Engineer: The target is adenosylhomocysteine nucleosidase from Eubacteriales: MFKMKIGIIGAMEVEVDGLRQCMEQGRTERISGIDYHCGTICGREVVVAQSGVGKVNAAICAQTMILRFQPDVVINSGVAGGHHSLQIGDIVVASAVVEHDMDTSPLGDPKGYISGLGLVQMPADASVARTLCAASEKLGHCKFGVIASGDQFISSRAQADRIHREFGAYAYEMEGAAIGHVCCRSGVPFGILRVISDNGDEQAIVDFPTFVGEAAAKSIKVIVDFLNHLD

The starting design is an 89-residue minibinder: SVLRETVLDILKNVVRLYMYGHDERILESALRAAKRAEDLGRGLEKEYAKELIKLVKQAMKAKEFKEFARLLDEIIATARKLLAEVDAN

Folding the sequences together gives this model.
Amino acid sequence: MFKMKIGIIGAMEVEVDGLRQCMEQGRTERISGIDYHCGTICGREVVVAQSGVGKVNAAICAQTMILRFQPDVVINSGVAGGHHSLQIGDIVVASAVVEHDMDTSPLGDPKGYISGLGLVQMPADASVARTLCAASEKLGHCKFGVIASGDQFISSRAQADRIHREFGAYAYEMEGAAIGHVCCRSGVPFGILRVISDNGDEQAIVDFPTFVGEAAAKSIKVIVDFLNHLD
Amino acid sequence: SVLRETVLDILKNVVRLYMYGHDERILESALRAAKRAEDLGRGLEKEYAKELIKLVKQAMKAKEFKEFARLLDEIIATARKLLAEVDAN
């Protein structure tokens, strides 16, 4: 098969179960407590994994995926908190990712600086991002912008606004930048798609559970369309 | 109010269930909060809390993710109705 092999990572079961349900000829390899579901979706070879929540879980998953399965592209998909200029159900495709909780600025570095890469912003693959945007626009409003990740559930307008001001981020979640970080280290193209489930404000405790199921389902629909239209 | 915060505790536990999956300890915490809401609530508040207790017990028994997620969605819908009732009183 000359088509690209795609690795797909979500943190939560609701973000990946629908992809597993679409898979043909599936088999599972369990490595370091994570299940890697290998098979095809729409005739394309994929590896789907649930990483668990947070940067370390996501990094373990991404690194194992790259080394063991050698995907040509890694995609992170799921839900996120969104800047208040976006509505719940809007879609954000990453132009780049940042780790908003990485902070060596008392030593003179910019906030979010990753010394091993020499970057704050870790760029997503432009071709992958364009295909994700095209798929997203069929289902709703799509923002192409920075996604910020950190090991914090964002539920304060002040914190969400600070992340936006400091990093230009339009989505807040807990895995994307870790996956992007691993991919940058390994020279593997990546893309990130997040559907807004809440606005990272004081209503997030109510909004997230209210909308996570619908938002995750939308993310799965985007990924299926993406897989059908990726060169 | 104490009842309002108790209902928010139920929703926080549902967030944890979506994030971490089916977990007996989290479900027990949600059940305790639902029972506390029943004790605190009056009239329709108490009826919604009774429904939450029933739904959490059903979620404890769920074997498949699709059934579990559906039950979580019912818990969320009922908790939101309870919040609306609390805020109206």

How does it sit?

Analyst: Every structure and outcome here comes from computation, with no assay behind it. From binder helix 1, L11 meets target V206, K12 meets I205, and V15 rests against F208 and P209. Binder Y18 reaches target V14 and V212, and binder M19 reaches M12 and V53. From helix 4, F65 lies against target E13, V14 and D17, I76 against P209, and R80 against T210.

Engineer: Is I76W in the binder expected to be affinity-enhancing or affinity-reducing?

Analyst: Expected to be reducing. Tryptophan keeps target P209, adds V206 and hydrogen-bonds to T210. Binder Y18 and M19 gain contacts too, but Y18 loses target V14 and R80 loses T210. The large ring probably shifts how the binder sits.

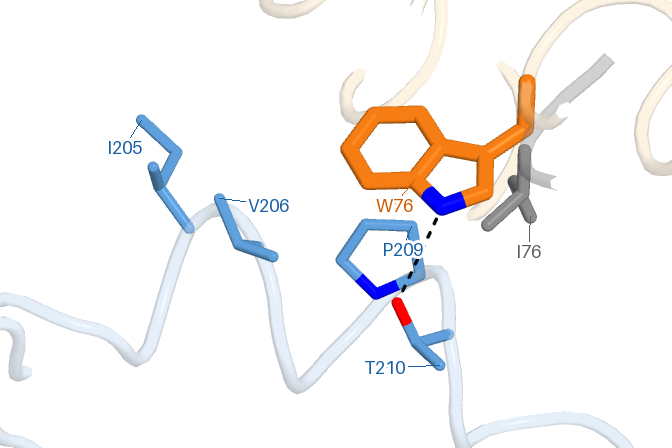
I76W near target V206, P209 and T210, with the old side chain gray, the new one orange and target residues blue. Here and below, any dashes link polar atoms that lie close in one sampled model; the text goes by what most predictions agree on, which may be fewer bonds.

Engineer: Is binding preserved in the K12R variant?

Analyst: Yes, essentially preserved in the prediction. Both long, positively charged side chains lie against target I205. The starting design stays the parent, the best so far, on which each round builds.

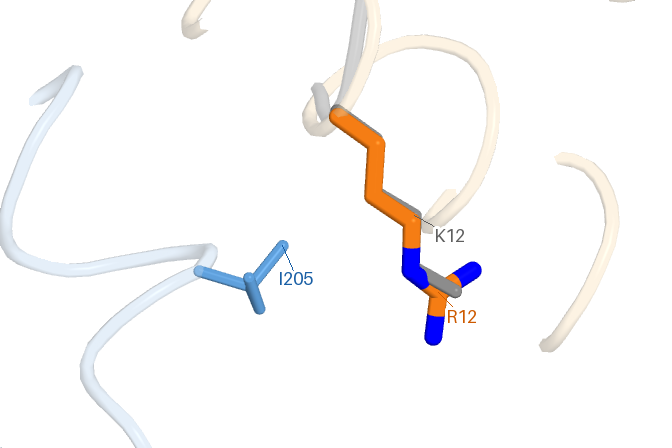
K12R beside target I205.

Engineer: Would Y18K help or hurt the interaction?

Analyst: It is predicted to hurt. Lysine keeps target V212 but loses V14, although binder M19 picks up F208. A broad aromatic ring seems better suited to spanning two valines than a flexible, charged chain.

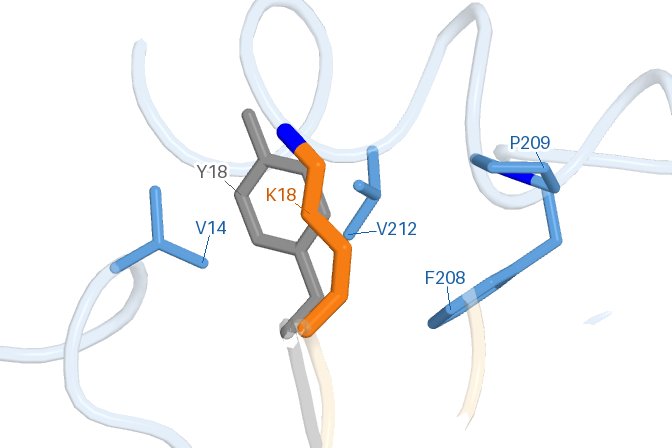
Y18K with target V14, F208, P209 and V212.

Engineer: Is M19L expected to increase affinity?

Analyst: No; no change is expected. Leucine holds target V53 and gives up M12, which suggests that contact is dispensable.

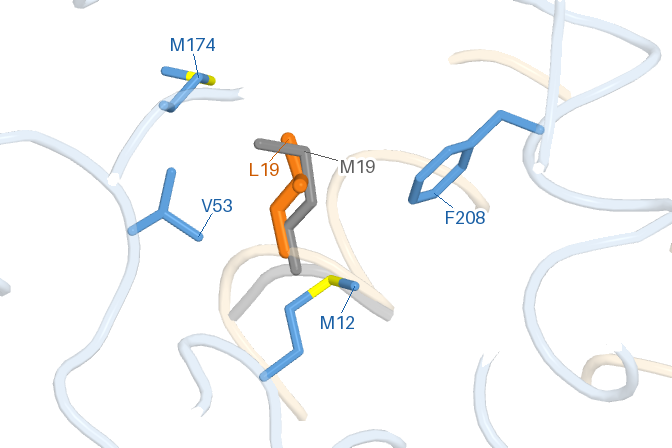
M19L with target M12, V53, M174 and F208.

Engineer: Should F65L enhance or reduce affinity?

Analyst: It is expected to do neither. The ring covers target E13, V14 and D17, whereas leucine only grazes E13. Binder Y18 also loses target V14, and M19 loses M12. The contacts don't explain why this is tolerated.

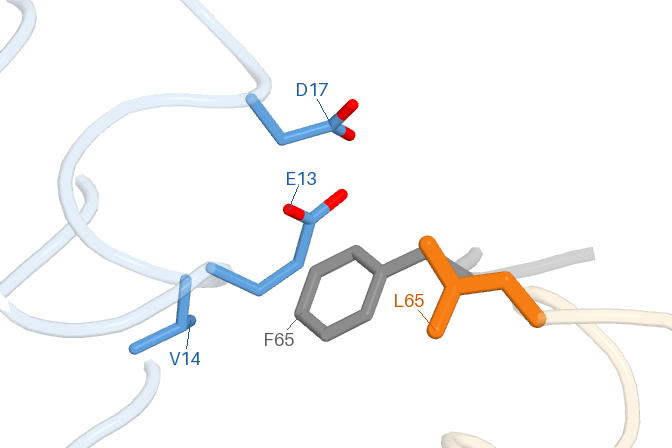
F65L facing target E13, V14 and D17.

Engineer: Does F65Y preserve binding?

Analyst: Yes, predicted binding is about the same. Tyrosine retains the ring's contacts and adds a hydrogen bond to the backbone of target V14, which may only repay the cost of taking the hydroxyl out of water. F65 stays.

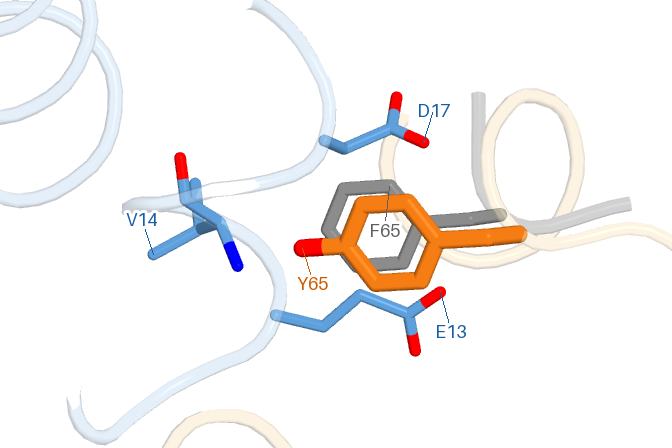
F65Y facing target E13, V14 and D17.

Engineer: Would M19W help or hurt?

Analyst: Hurt, by the prediction. Tryptophan keeps target V53 and trades M12 for F153, M174 and F208. Since leucine loses M12 harmlessly, the likelier problem is accommodating a bulky, rigid ring.

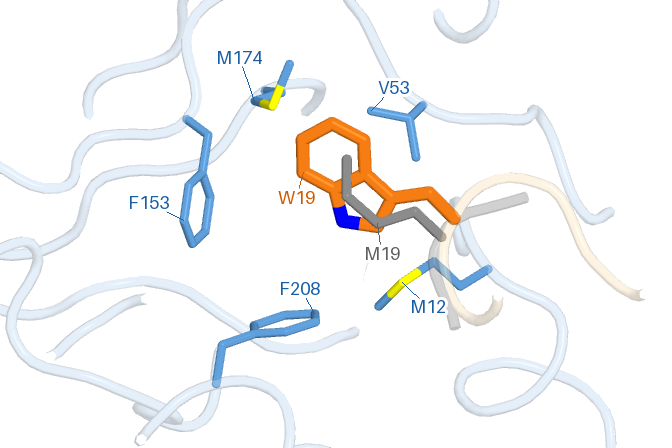
M19W among target M12, V53, F153, M174 and F208.

Engineer: Is V15L expected to increase affinity?

Analyst: No; a decrease is expected. Leucine adds target F153 and I205 to valine's F208 and P209, so the contacts alone don't account for it. Its shape, branching farther from the backbone, may fit awkwardly.

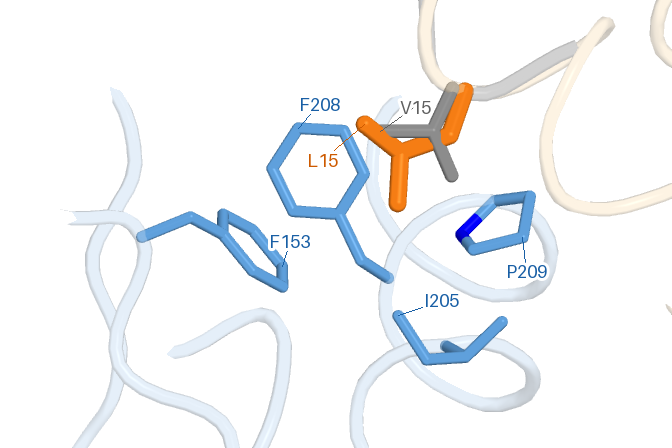
V15L among target F153, I205, F208 and P209.

Engineer: Is L8E likely to be affinity-enhancing or affinity-reducing?

Analyst: Expected to be reducing. L8, on helix 1, brushes target I205 and V206, while glutamate brushes only I205. A charge may be unwelcome at the edge of this hydrophobic patch.

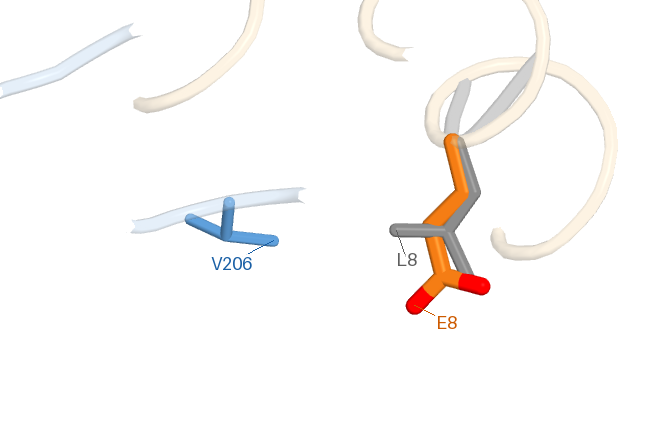
L8E near target V206.

Engineer: Is binding preserved with V15K?

Analyst: No, it is predicted to fall sharply. Valine nestles against target F208 and P209, but with lysine the binder cannot be placed reliably, so there are no new contacts to read. Burying a charge there is a plausible cause.

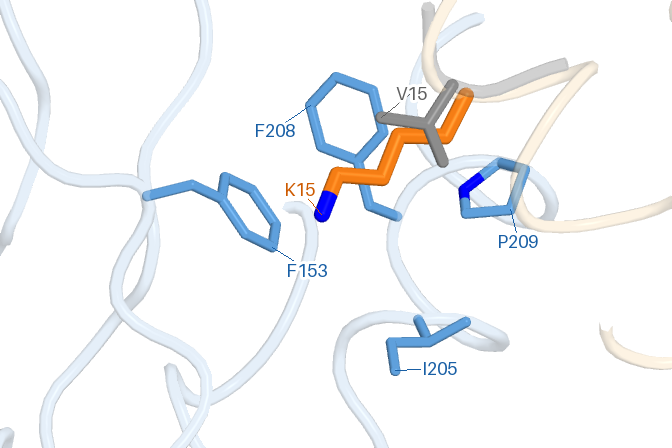
V15K with target F153, I205, F208 and P209.

Engineer: Would R80P help or hurt the interaction?

Analyst: It hurts the modelled interaction. Proline loses arginine's contact with target T210, and binder Y18 slips off target V14. Lacking a backbone amide hydrogen, proline may also distort helix 4.

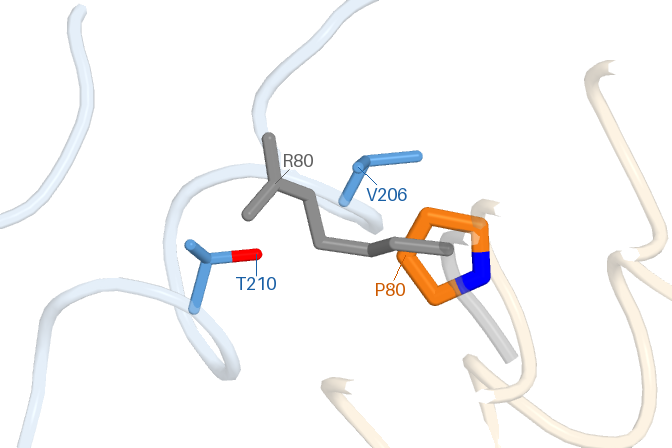
R80P near target V206 and T210.

Engineer: Should L11Q increase affinity?

Analyst: No; it is expected to stay level. Leucine sits against target V206, while glutamine only skims V206 and P209. This position apparently tolerates a neutral polar side chain.

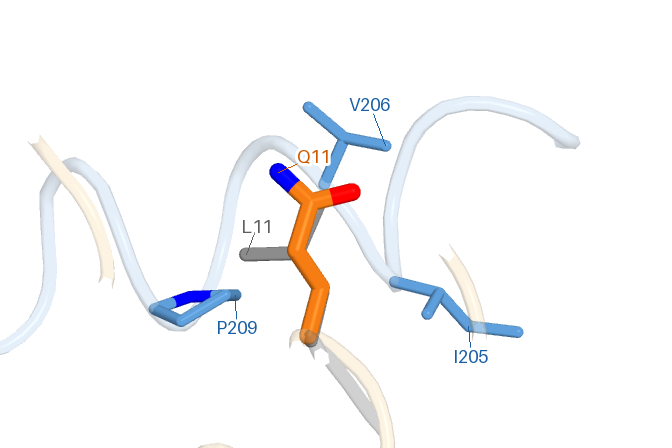
L11Q near target I205, V206 and P209.

Engineer: Is V15I expected to enhance or reduce affinity?

Analyst: Expected to enhance it. Isoleucine keeps target F208 and P209 and adds F153 and I205. Leucine reaches the same residues yet fares worse, so shape is the likely difference: isoleucine extends valine while retaining its branch at the beta carbon. This variant becomes the parent.

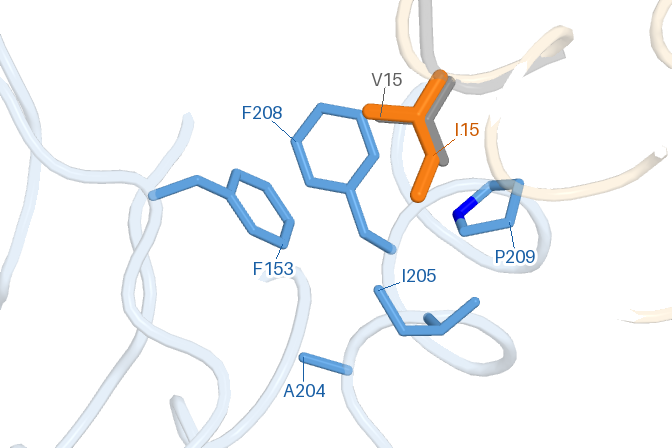
V15I among target F153, I205, F208 and P209.

Engineer: On that parent, is binding preserved with R80F?

Analyst: No, predicted binding is greatly reduced. Phenylalanine keeps target T210 and adds V206, so the contacts don't explain the drop. Arginine's charge or flexibility may matter, as both proline and phenylalanine lack them.

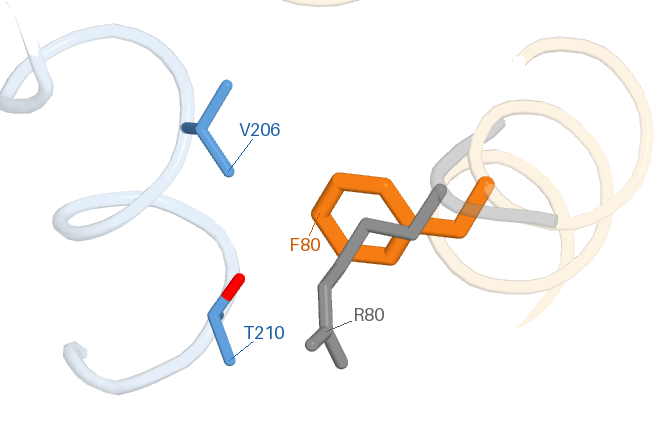
R80F beside target V206 and T210.

Engineer: Would I76F help or hurt?

Analyst: It is predicted to hurt badly. The ring spreads from target P209 onto V206 and T210. Binder Y18, M19 and Y20 gain contacts, but L11, K12 and I15 lose target V206, I205 and F153 respectively. As with tryptophan, bulk here seems to disturb the seating of helix 1.

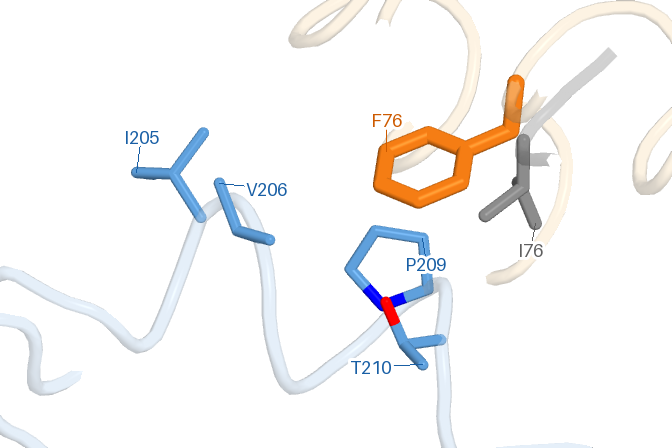
I76F with target I205, V206, P209 and T210.

Engineer: Is D73E expected to increase affinity?

Analyst: Yes, an increase is expected. Neither residue at this helix 4 position holds a lasting contact with the target, so the interface offers no direct explanation. Glutamate's greater preference for helices might contribute. E73 joins I15 in the parent.

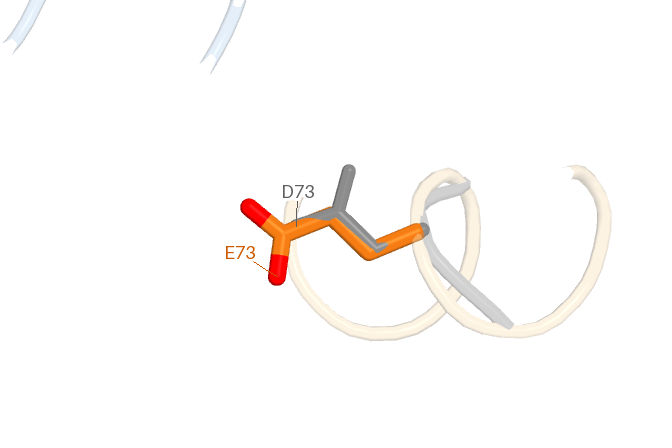
D73E on the binder, with no target residue close enough to show.

Engineer: Is I76T likely to be enhancing or reducing?

Analyst: Expected to be enhancing. Threonine keeps target P209 and adds T210. The binder's own V14 now meets target P209, Y18 gains F208, and R80 gains V206. Given how both aromatic changes fare, a smaller side chain plausibly lets the helices settle closer to the target. T76 is carried forward.

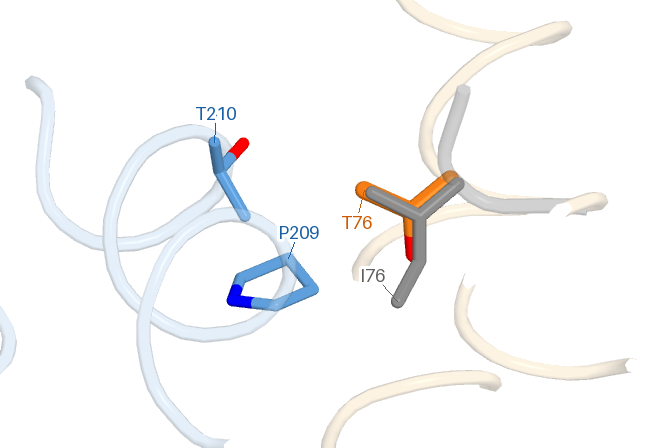
I76T beside target P209 and T210.

Engineer: Is binding preserved in the A34M variant?

Analyst: Yes, computed binding is essentially preserved. The position is on helix 2, where neither alanine nor methionine consistently reaches the target. The parent keeps A34.

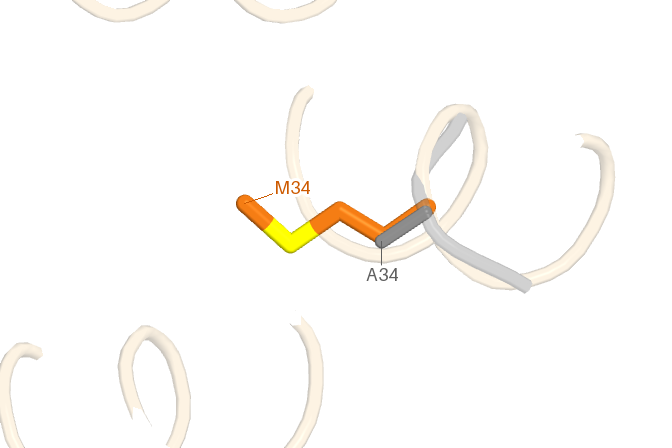
A34M on the binder, with no target residue near enough to draw.

Engineer: Which design ranks best overall?

Analyst: The one combining V15I, D73E and I76T: SVLRETVLDILKNVIRLYMYGHDERILESALRAAKRAEDLGRGLEKEYAKELIKLVKQAMKAKEFKEFARLLEEITATARKLLAEVDAN

It is predicted to bind far better than the start, with a confidently modelled interface that also includes a salt bridge from binder K66 to target D17.

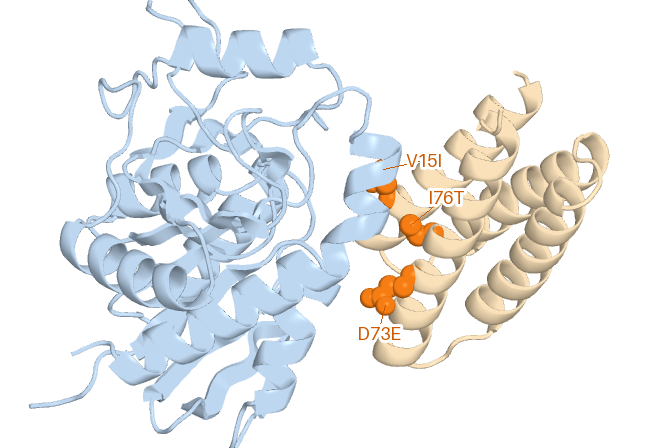
The whole final complex, with the target pale blue, the binder pale orange and the side chains changed by V15I, D73E and I76T as orange spheres.

Engineer: So what does this target want from a binder?

Analyst: The predictions favor a close fit of binder helices 1 and 4 against the largely hydrophobic target stretch from I205 to V212. They prefer beta-branched isoleucine at binder position 15, facing F153, I205, F208 and P209, and small threonine at 76, facing P209 and T210. They also favor keeping aromatic Y18, nonpolar L8 and flexible, charged R80, with glutamate at 73. Other positions are more forgiving: 11 accepts glutamine, 12 arginine, 19 leucine, and 65 leucine or tyrosine.

They disfavor aromatic bulk at 19, 76 and 80, lysine at 15 or 18, glutamate at 8, leucine at 15 and proline at 80. Several of those changes touch more of the target and still rank lower, so a side chain's fit appears to matter more than its reach.